A binder for this site on a Nif11 domain-containing protein from Synechococcales has to cover a largely helical surface where a methionine and small alanines lie among aspartate, histidine and arginine side chains. The chemical problem is to bury the nonpolar parts without leaving their polar neighbours short of partners. Every structure and every effect on binding described here is a computational prediction, plausible at best, and none has been measured.

The target sequence is: MDNHSQGNEDNLLIDRIHALSMALRSSPNLASMVRSSTNPQQIVDIAQSLNIEISIQLLRKFSSQLSAPYWPWENQNSEMRRKFFED

The starting binder, a nanobody, is: QVQLQESGGGLVQPGGSLRLSCIASGRTSSIKVMGWFRQVPGKERTFVSGISWSHGSTYYVNSVKGRFTISRDRAKNTVYLQMNSLKPEDTAVYYCAAILSIGEPIYWGQGTQVTVSS

Backbone model:
Amino acid sequence: MDNHSQGNEDNLLIDRIHALSMALRSSPNLASMVRSSTNPQQIVDIAQSLNIEISIQLLRKFSSQLSAPYWPWENQNSEMRRKFFED
Amino acid sequence: QVQLQESGGGLVQPGGSLRLSCIASGRTSSIKVMGWFRQVPGKERTFVSGISWSHGSTYYVNSVKGRFTISRDRAKNTVYLQMNSLKPEDTAVYYCAAILSIGEPIYWGQGTQVTVSS
């Protein structure tokens, strides 16, 4: 039974982040909503409006790779990025 | 860098079908996701559909689910959008898009016009 090609969830989940990035780069209004977000659930809700299902955990996991100008933690040190994801 | 070339747009009656194609060239081995966007004059470009290049997972906005089908042929570096049951509100310029990584720019085709009118 070959289960590793079917169960690589990280590769499947990162593609959702890629799809979201494509949408944001092409939509200034969506990018502005993301830039002005003050908590991660707001970003999850924006993605859901595009039928792209992500979780806060997924977003946090890849946040250090998300460096485009519209991310709220862009130009922030690692502590400020971590605080964005705090309750 | 990646170059994208769309084809297959045109004029069609409501209820009709079109198949869009997009051929990628250049750094195609690095592509992670390809997709289709559309733009109506005076409005933002909006996401229509996407496909994971390696896994084949597909994404659709609700307004096209069940009517549009995205697929890919990795050997030809081509993504397709089969559009069935077309409606006047599907009228737009359709753009092919590709992303290679989160940190790289999105690559765009020049667009192909789709017009649904009786």

Residues are numbered sequentially along each chain, without an antibody numbering scheme. In the starting model, the binder's CDR1 lies over target D15, H18 and M22, CDR2 meets the stretch from N11 to R16, and CDR3 reaches H18, M22, R25 and the region around L66. The nanobody's framework covers target A23 and S26 and hydrogen-bonds to S27, N29 and N51. All mutations are in the binder, and each candidate is made from and compared with the reference, meaning the best design so far.

The first candidate, Y59F in CDR2, leaves predicted binding about the same. The tyrosine rests against target R16, and the phenylalanine keeps that contact while also reaching A19. The hydroxyl appears dispensable, but the mutation is not carried forward.

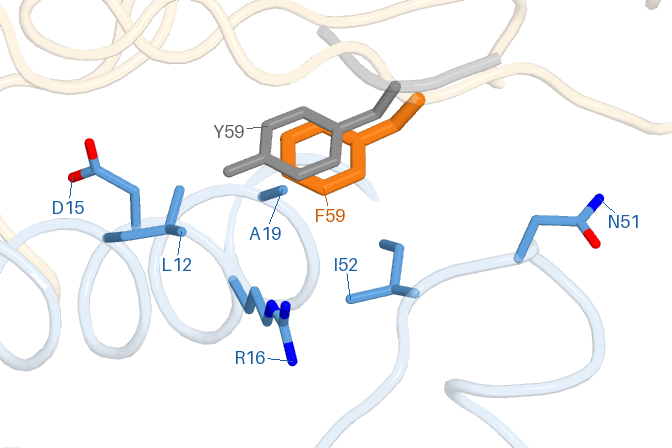
Y59F near target D15, R16 and A19, with the old side chain in gray, the new one in orange and target residues in blue. Here and below, any dashes link polar atoms that lie close in one sampled model; the text goes by what most predictions agree on, which may be fewer bonds.

G35I in CDR1 with S101N in CDR3 underperforms in silico. In the reference, G35 only grazes target M22 and S101 only grazes H18. The candidate has no reliable modelled pose, so its contacts cannot be read. A branched side chain may not fit where glycine sits, though the mutations are not tested separately.

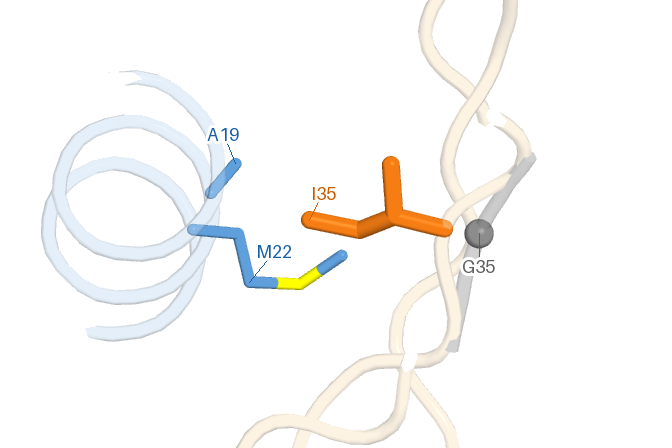
G35I beside target A19 and M22, with the candidate laid onto the earlier design's pose.

With V33H in CDR1, predicted binding is weaker. The valine lies against target D15, H18 and M22, in the middle of the site, and replacing it leaves the binder's placement uncertain. A larger, polar ring is presumably hard to accommodate among the present neighbours.

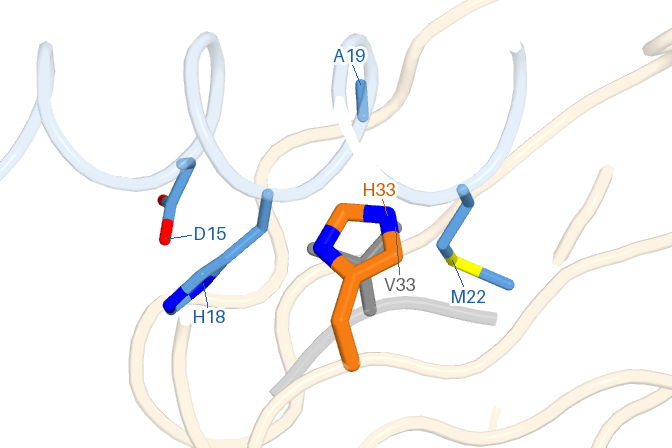
V33H with target D15, H18, A19 and M22.

The next candidate combines Y59Q with I99R and S101G in CDR3, and it underperforms in silico. It removes the ring that lies on target R16 and puts a long cation in place of the isoleucine touching H18, not far from target R25. Either could be costly, but no dependable pose emerges to assign the blame.

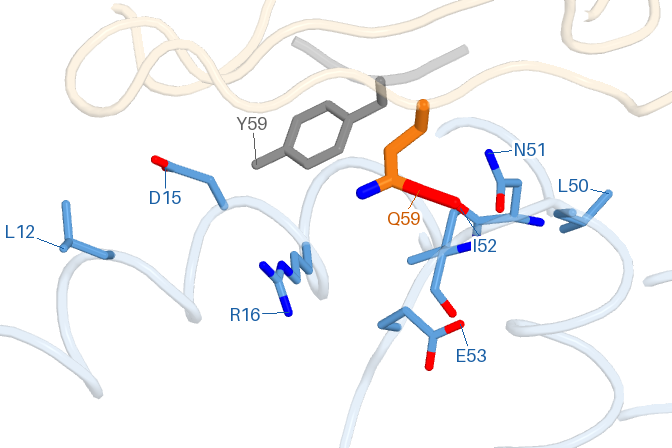
Y59Q with target residues including D15, R16 and N51.

S52H in CDR2 with I102H in CDR3 gives weaker predicted binding. The binder's S52 hydrogen-bonds to target D15, while I102 nestles against I17, H18, Q65 and L66. Histidine is much bulkier than the first and more polar than the second. The resulting complex is too uncertain to show which matters.

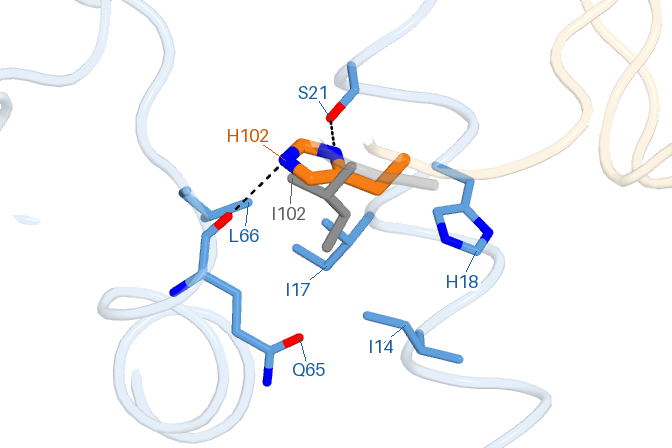
I102H among target I14, I17, H18, Q65 and L66.

H55R in CDR2 with S101G performs on a par with the reference in silico. The histidine touches target N11 and L12, whereas the arginine keeps only L12. G101 brushes H18 and R25, and the backbone hydrogen bond from binder I102 to target R25 disappears. These shifts seem to be tolerated, and the reference stays.

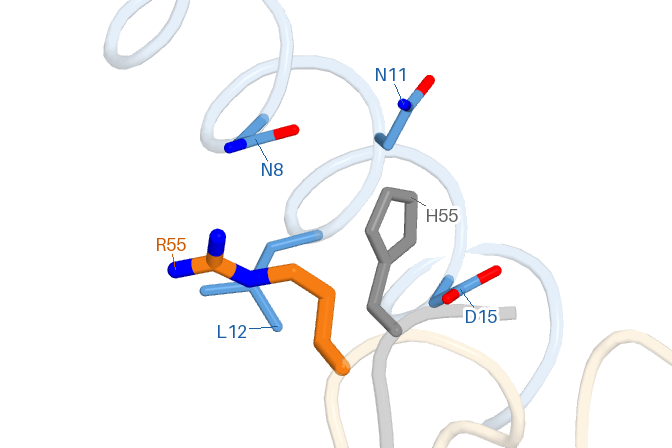
H55R near target N8, N11, L12 and D15.

Predicted binding is weaker for V33I, H55R and I102P together. The candidate enlarges the side chain facing target D15, H18 and M22 and constrains the CDR3 backbone where it meets R25. No trustworthy pose results. Since H55R is tolerated in the previous candidate, suspicion falls on the other mutations or on the combination.

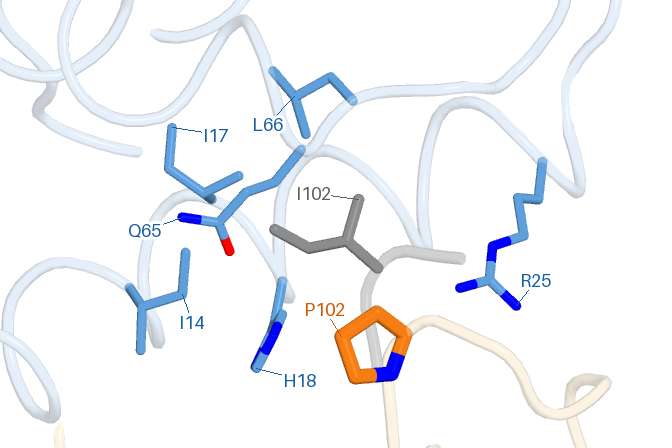
I102P with target I14, I17, H18, R25, Q65 and L66.

I106N in CDR3 outperforms the reference in silico by a wide margin. The isoleucine lies against target M22 and R25. Asparagine keeps those contacts and adds a hydrogen bond to the backbone of M22. An amide of similar size can satisfy a main-chain polar group that a hydrocarbon can only cover, which probably explains the gain. This candidate becomes the reference.

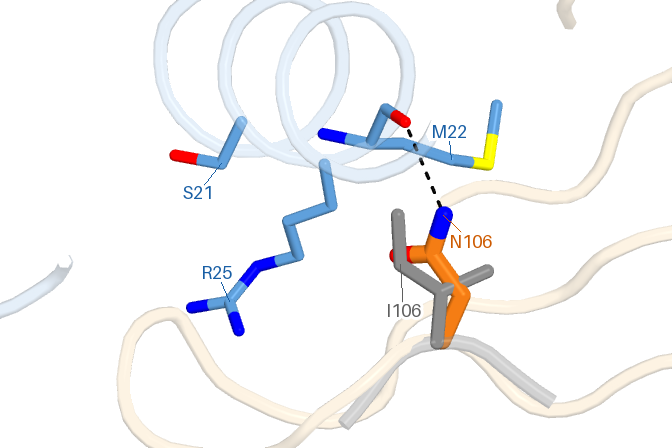
I106N beside target S21, M22 and R25.

A97F, E104R and N106Y, all in CDR3, make predicted binding far weaker. A97 only skims target M22, the backbone of E104 bonds to R25, and N106 holds the new hydrogen bond. The candidate removes that amide, brings bulky rings toward M22 and reverses a charge near R25. All are plausible liabilities, but the model finds no convincing pose to distinguish them.

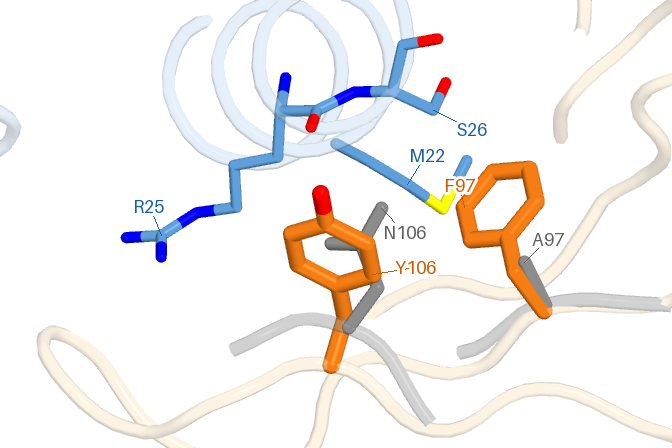
N106Y and A97F near target M22, R25 and S26, with the candidate laid onto the earlier design's pose.

I99S alone underperforms heavily in silico. In this reference the isoleucine spans target H18, S21 and M22, while the serine touches only M22. Binder V33 also loses contact with target D15. Hydrogen bonds gained elsewhere, from binder E44 to target N29 and from the I102 backbone to target S21, do not compensate. In these surroundings the smaller residue seems to leave H18 poorly covered.

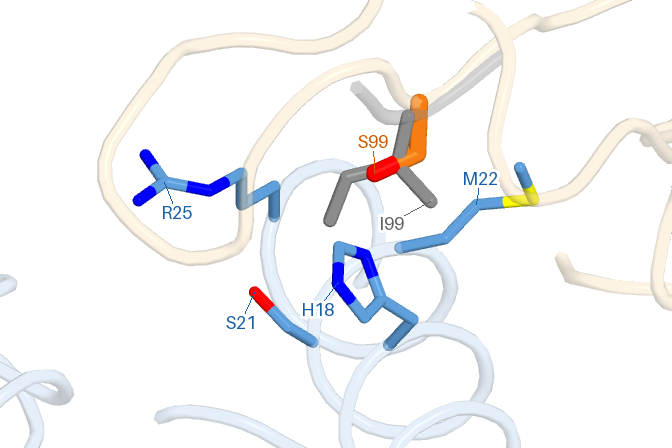
I99S with target H18, S21, M22 and R25.

For A97L, I102M and P105M in CDR3, predicted binding is much weaker. A97 and P105 make only glancing contact with target M22 and R25, respectively, and I102 sits against I17, H18, Q65 and L66. Longer nonpolar side chains might crowd the loop or change its shape, but without a credible pose the cause remains open.

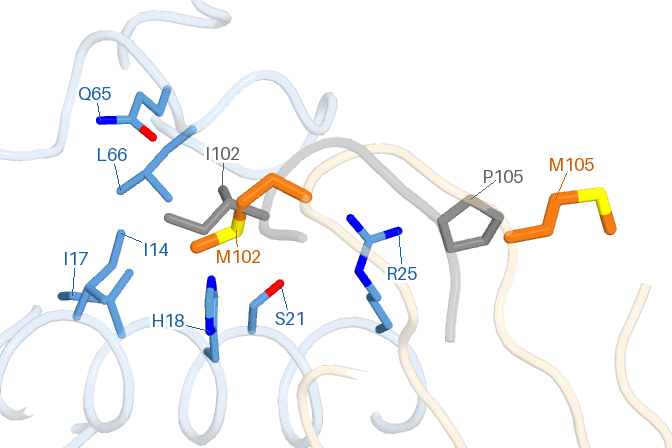
I102M and P105M with target residues including I17, H18, R25 and L66.

K32H in CDR1 with the reversion N106I underperforms by a large margin in silico. Histidine touches target H18 just as lysine does. Isoleucine still lies on M22 and R25, but the hydrogen bond to the M22 backbone is gone. This agrees with the effect of I106N alone, although a contribution from K32H cannot be excluded.

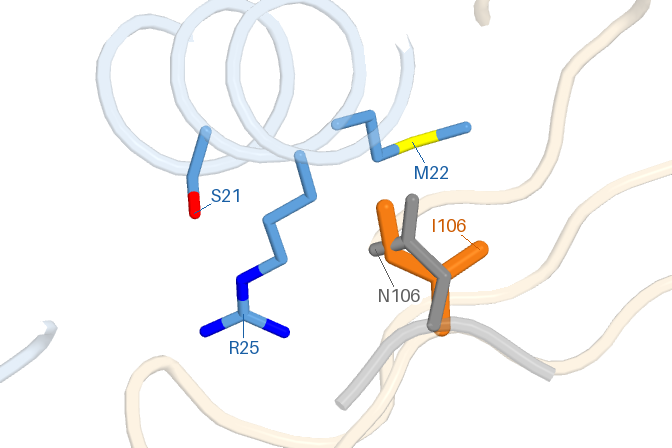
N106I beside target S21, M22 and R25.

V33H, now on the reference carrying N106, gives far weaker predicted binding. The valine here contacts target A19 as well as D15, H18 and M22, and the histidine version again has no reliable placement. The amide at binder position 106 is evidently not enough to make the ring acceptable.

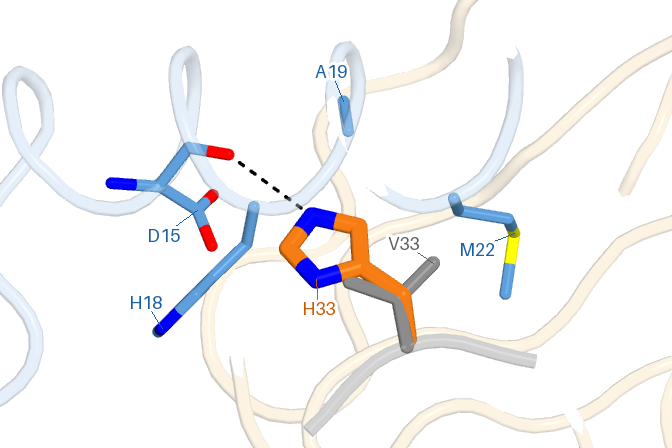
V33H facing target D15, H18, A19 and M22.

V33H paired with S57N in CDR2 also underperforms badly in silico. S57 has no persistent contact with the target in this reference, and the pose remains unresolved. The result resembles V33H alone and says little about S57N.

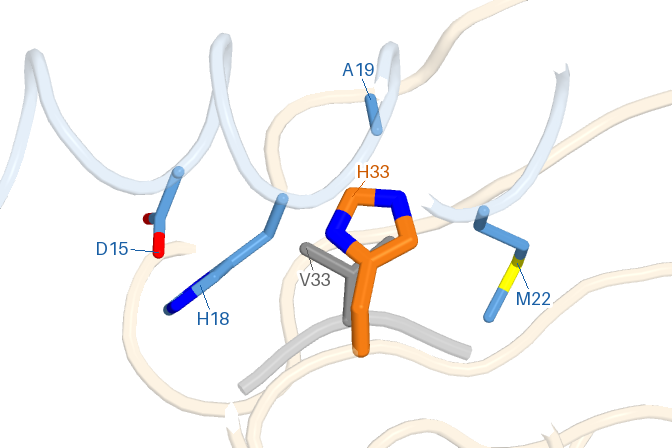
V33H and the surrounding target residues D15, H18, A19 and M22.

Y59F with G103N in CDR3 makes predicted binding stronger. F59 keeps the tyrosine's contacts with target R16 and A19 but loses target I52. Whereas G103 hardly touches R25, N103 bonds to it through its own backbone, and also hydrogen-bonds to target S67 and to the backbone of Q65 and S67. These bonds are an appealing explanation, given that Y59F is neutral in the starting design, but G103N is never tested alone. Both mutations enter the reference.

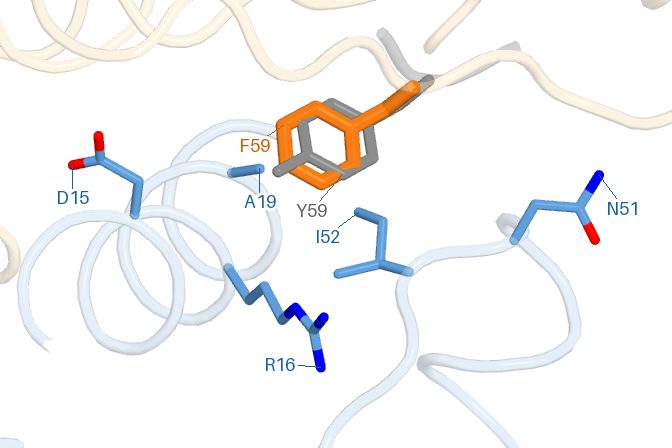
Y59F with target D15, R16, A19, N51 and I52.

H55N makes little difference in silico. The histidine's contact with target L12 dwindles to a light touch, and binder V33 loses contact with target A19. As with arginine earlier, this edge position appears permissive. The reference keeps H55.

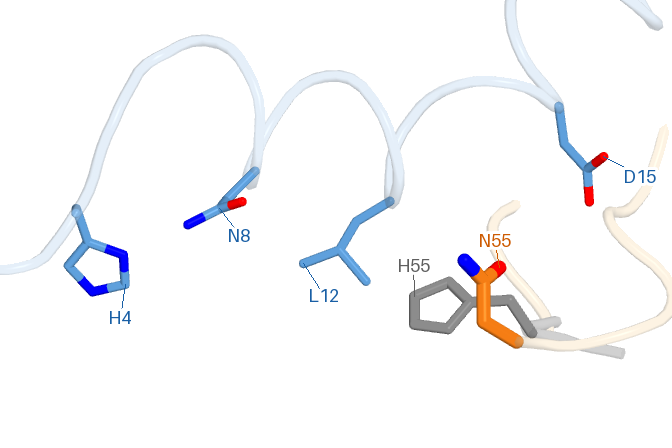
H55N near target H4, N8, L12 and D15.

The candidate with V33H and M34A in CDR1 plus I99S outperforms the reference in silico. H33 lies against target D15, H18 and M22, giving up the valine's contact with A19, and A34, like the methionine, scarcely touches M22. S99 no longer reaches S21, but it contacts H18 and M22 and now hydrogen-bonds to H18 and R25. In CDR2, H55 and S57 come against target D15, with S57 forming a hydrogen bond. Binder E44 loses contact with target P28, and N103 loses its backbone bond to R25.

V33H and I99S each do poorly alone in earlier references, so their effects depend on context. Smaller side chains at binder positions 34 and 99 may let the histidine settle while the serine finds polar partners. F59 and N103 are also present now, and no mutation can be singled out. All three are carried into the new reference.

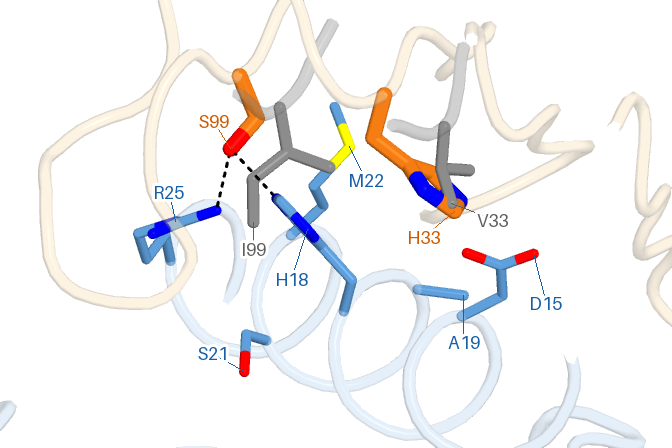
V33H and I99S with target D15, H18, A19, S21, M22 and R25.

With P105G, predicted binding is essentially unchanged. Both proline and glycine only brush target R25. In the framework, E44 regains contact with target P28 and the R45 backbone bonds to target S26, without evident benefit. The proline's rigidity seems unnecessary here, and the reference stays as it is.

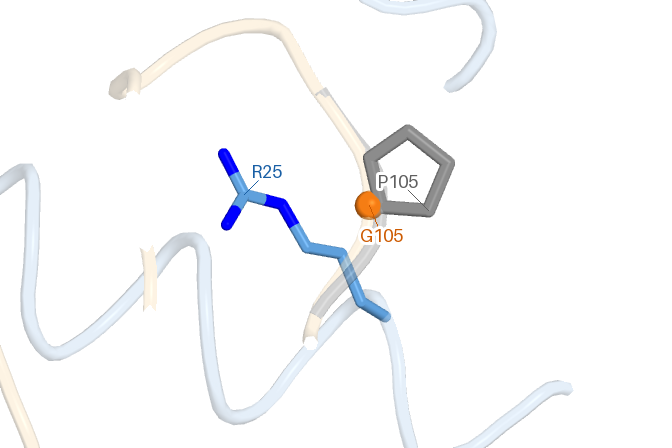
P105G next to target R25.

I102P on its own roughly matches the reference in silico. The isoleucine contacts target I14, I17, H18 and L66 and bonds to R25 through its backbone, whereas proline keeps only H18. Binder S99 and N106 also lose their hydrogen bonds to R25, while N103 regains its backbone bond there. The contacts do not explain why so much loss costs so little. The mutation is not adopted.

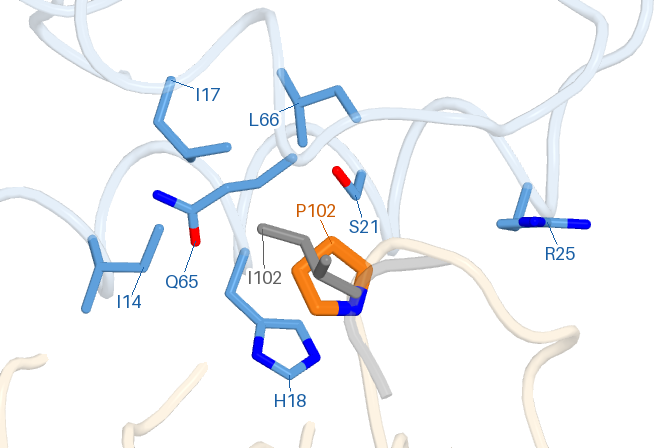
I102P with target residues including I14, I17, H18, R25 and L66.

The best design is therefore the one carrying V33H, M34A, Y59F, I99S, G103N and I106N. Its modelled interface is confident, and its predicted binding is far stronger than that of the starting nanobody.

Its sequence is: QVQLQESGGGLVQPGGSLRLSCIASGRTSSIKHAGWFRQVPGKERTFVSGISWSHGSTFYVNSVKGRFTISRDRAKNTVYLQMNSLKPEDTAVYYCAASLSINEPNYWGQGTQVTVSS

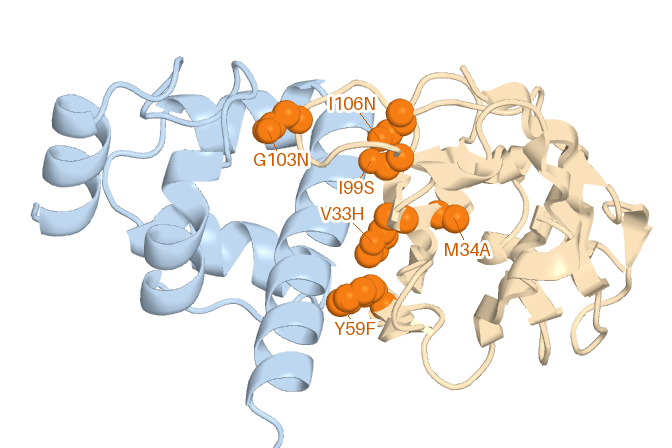
The whole final complex, with the target in pale blue, the binder in pale orange and the side chains that differ from the start as orange spheres.

The predictions favor a binder that covers the target's helix from D15 to R25 and supplies compact hydrogen-bonding side chains along it. The clearest preference is asparagine at binder position 106, which lies on target M22 and bonds to its backbone. The best design also uses N103 against target Q65 and S67, and S52, H55 and S57 around target D15. Aromatic binder residues cover the alanines, with tyrosine or phenylalanine at 59 over target R16 and A19, and framework F37 and F47 over A23. The remaining framework contacts, including binder E44 with target S27 and N62 with target N51, are retained but never tested by mutation.

Binder positions 33, 34 and 99, around target H18 and M22, are best treated as a unit. The models accept valine, methionine and isoleucine there, and favor histidine, alanine and serine together in the later background, but disfavor V33H or I99S alone. Positions 55 and 105 look permissive, and 102 accepts proline in the final design. The predictions argue against giving up the amide at 106 and, less firmly because the mutations come in groups, against bulky side chains at 35, 52 and 97 or added arginines at 99 and 104 near target R25.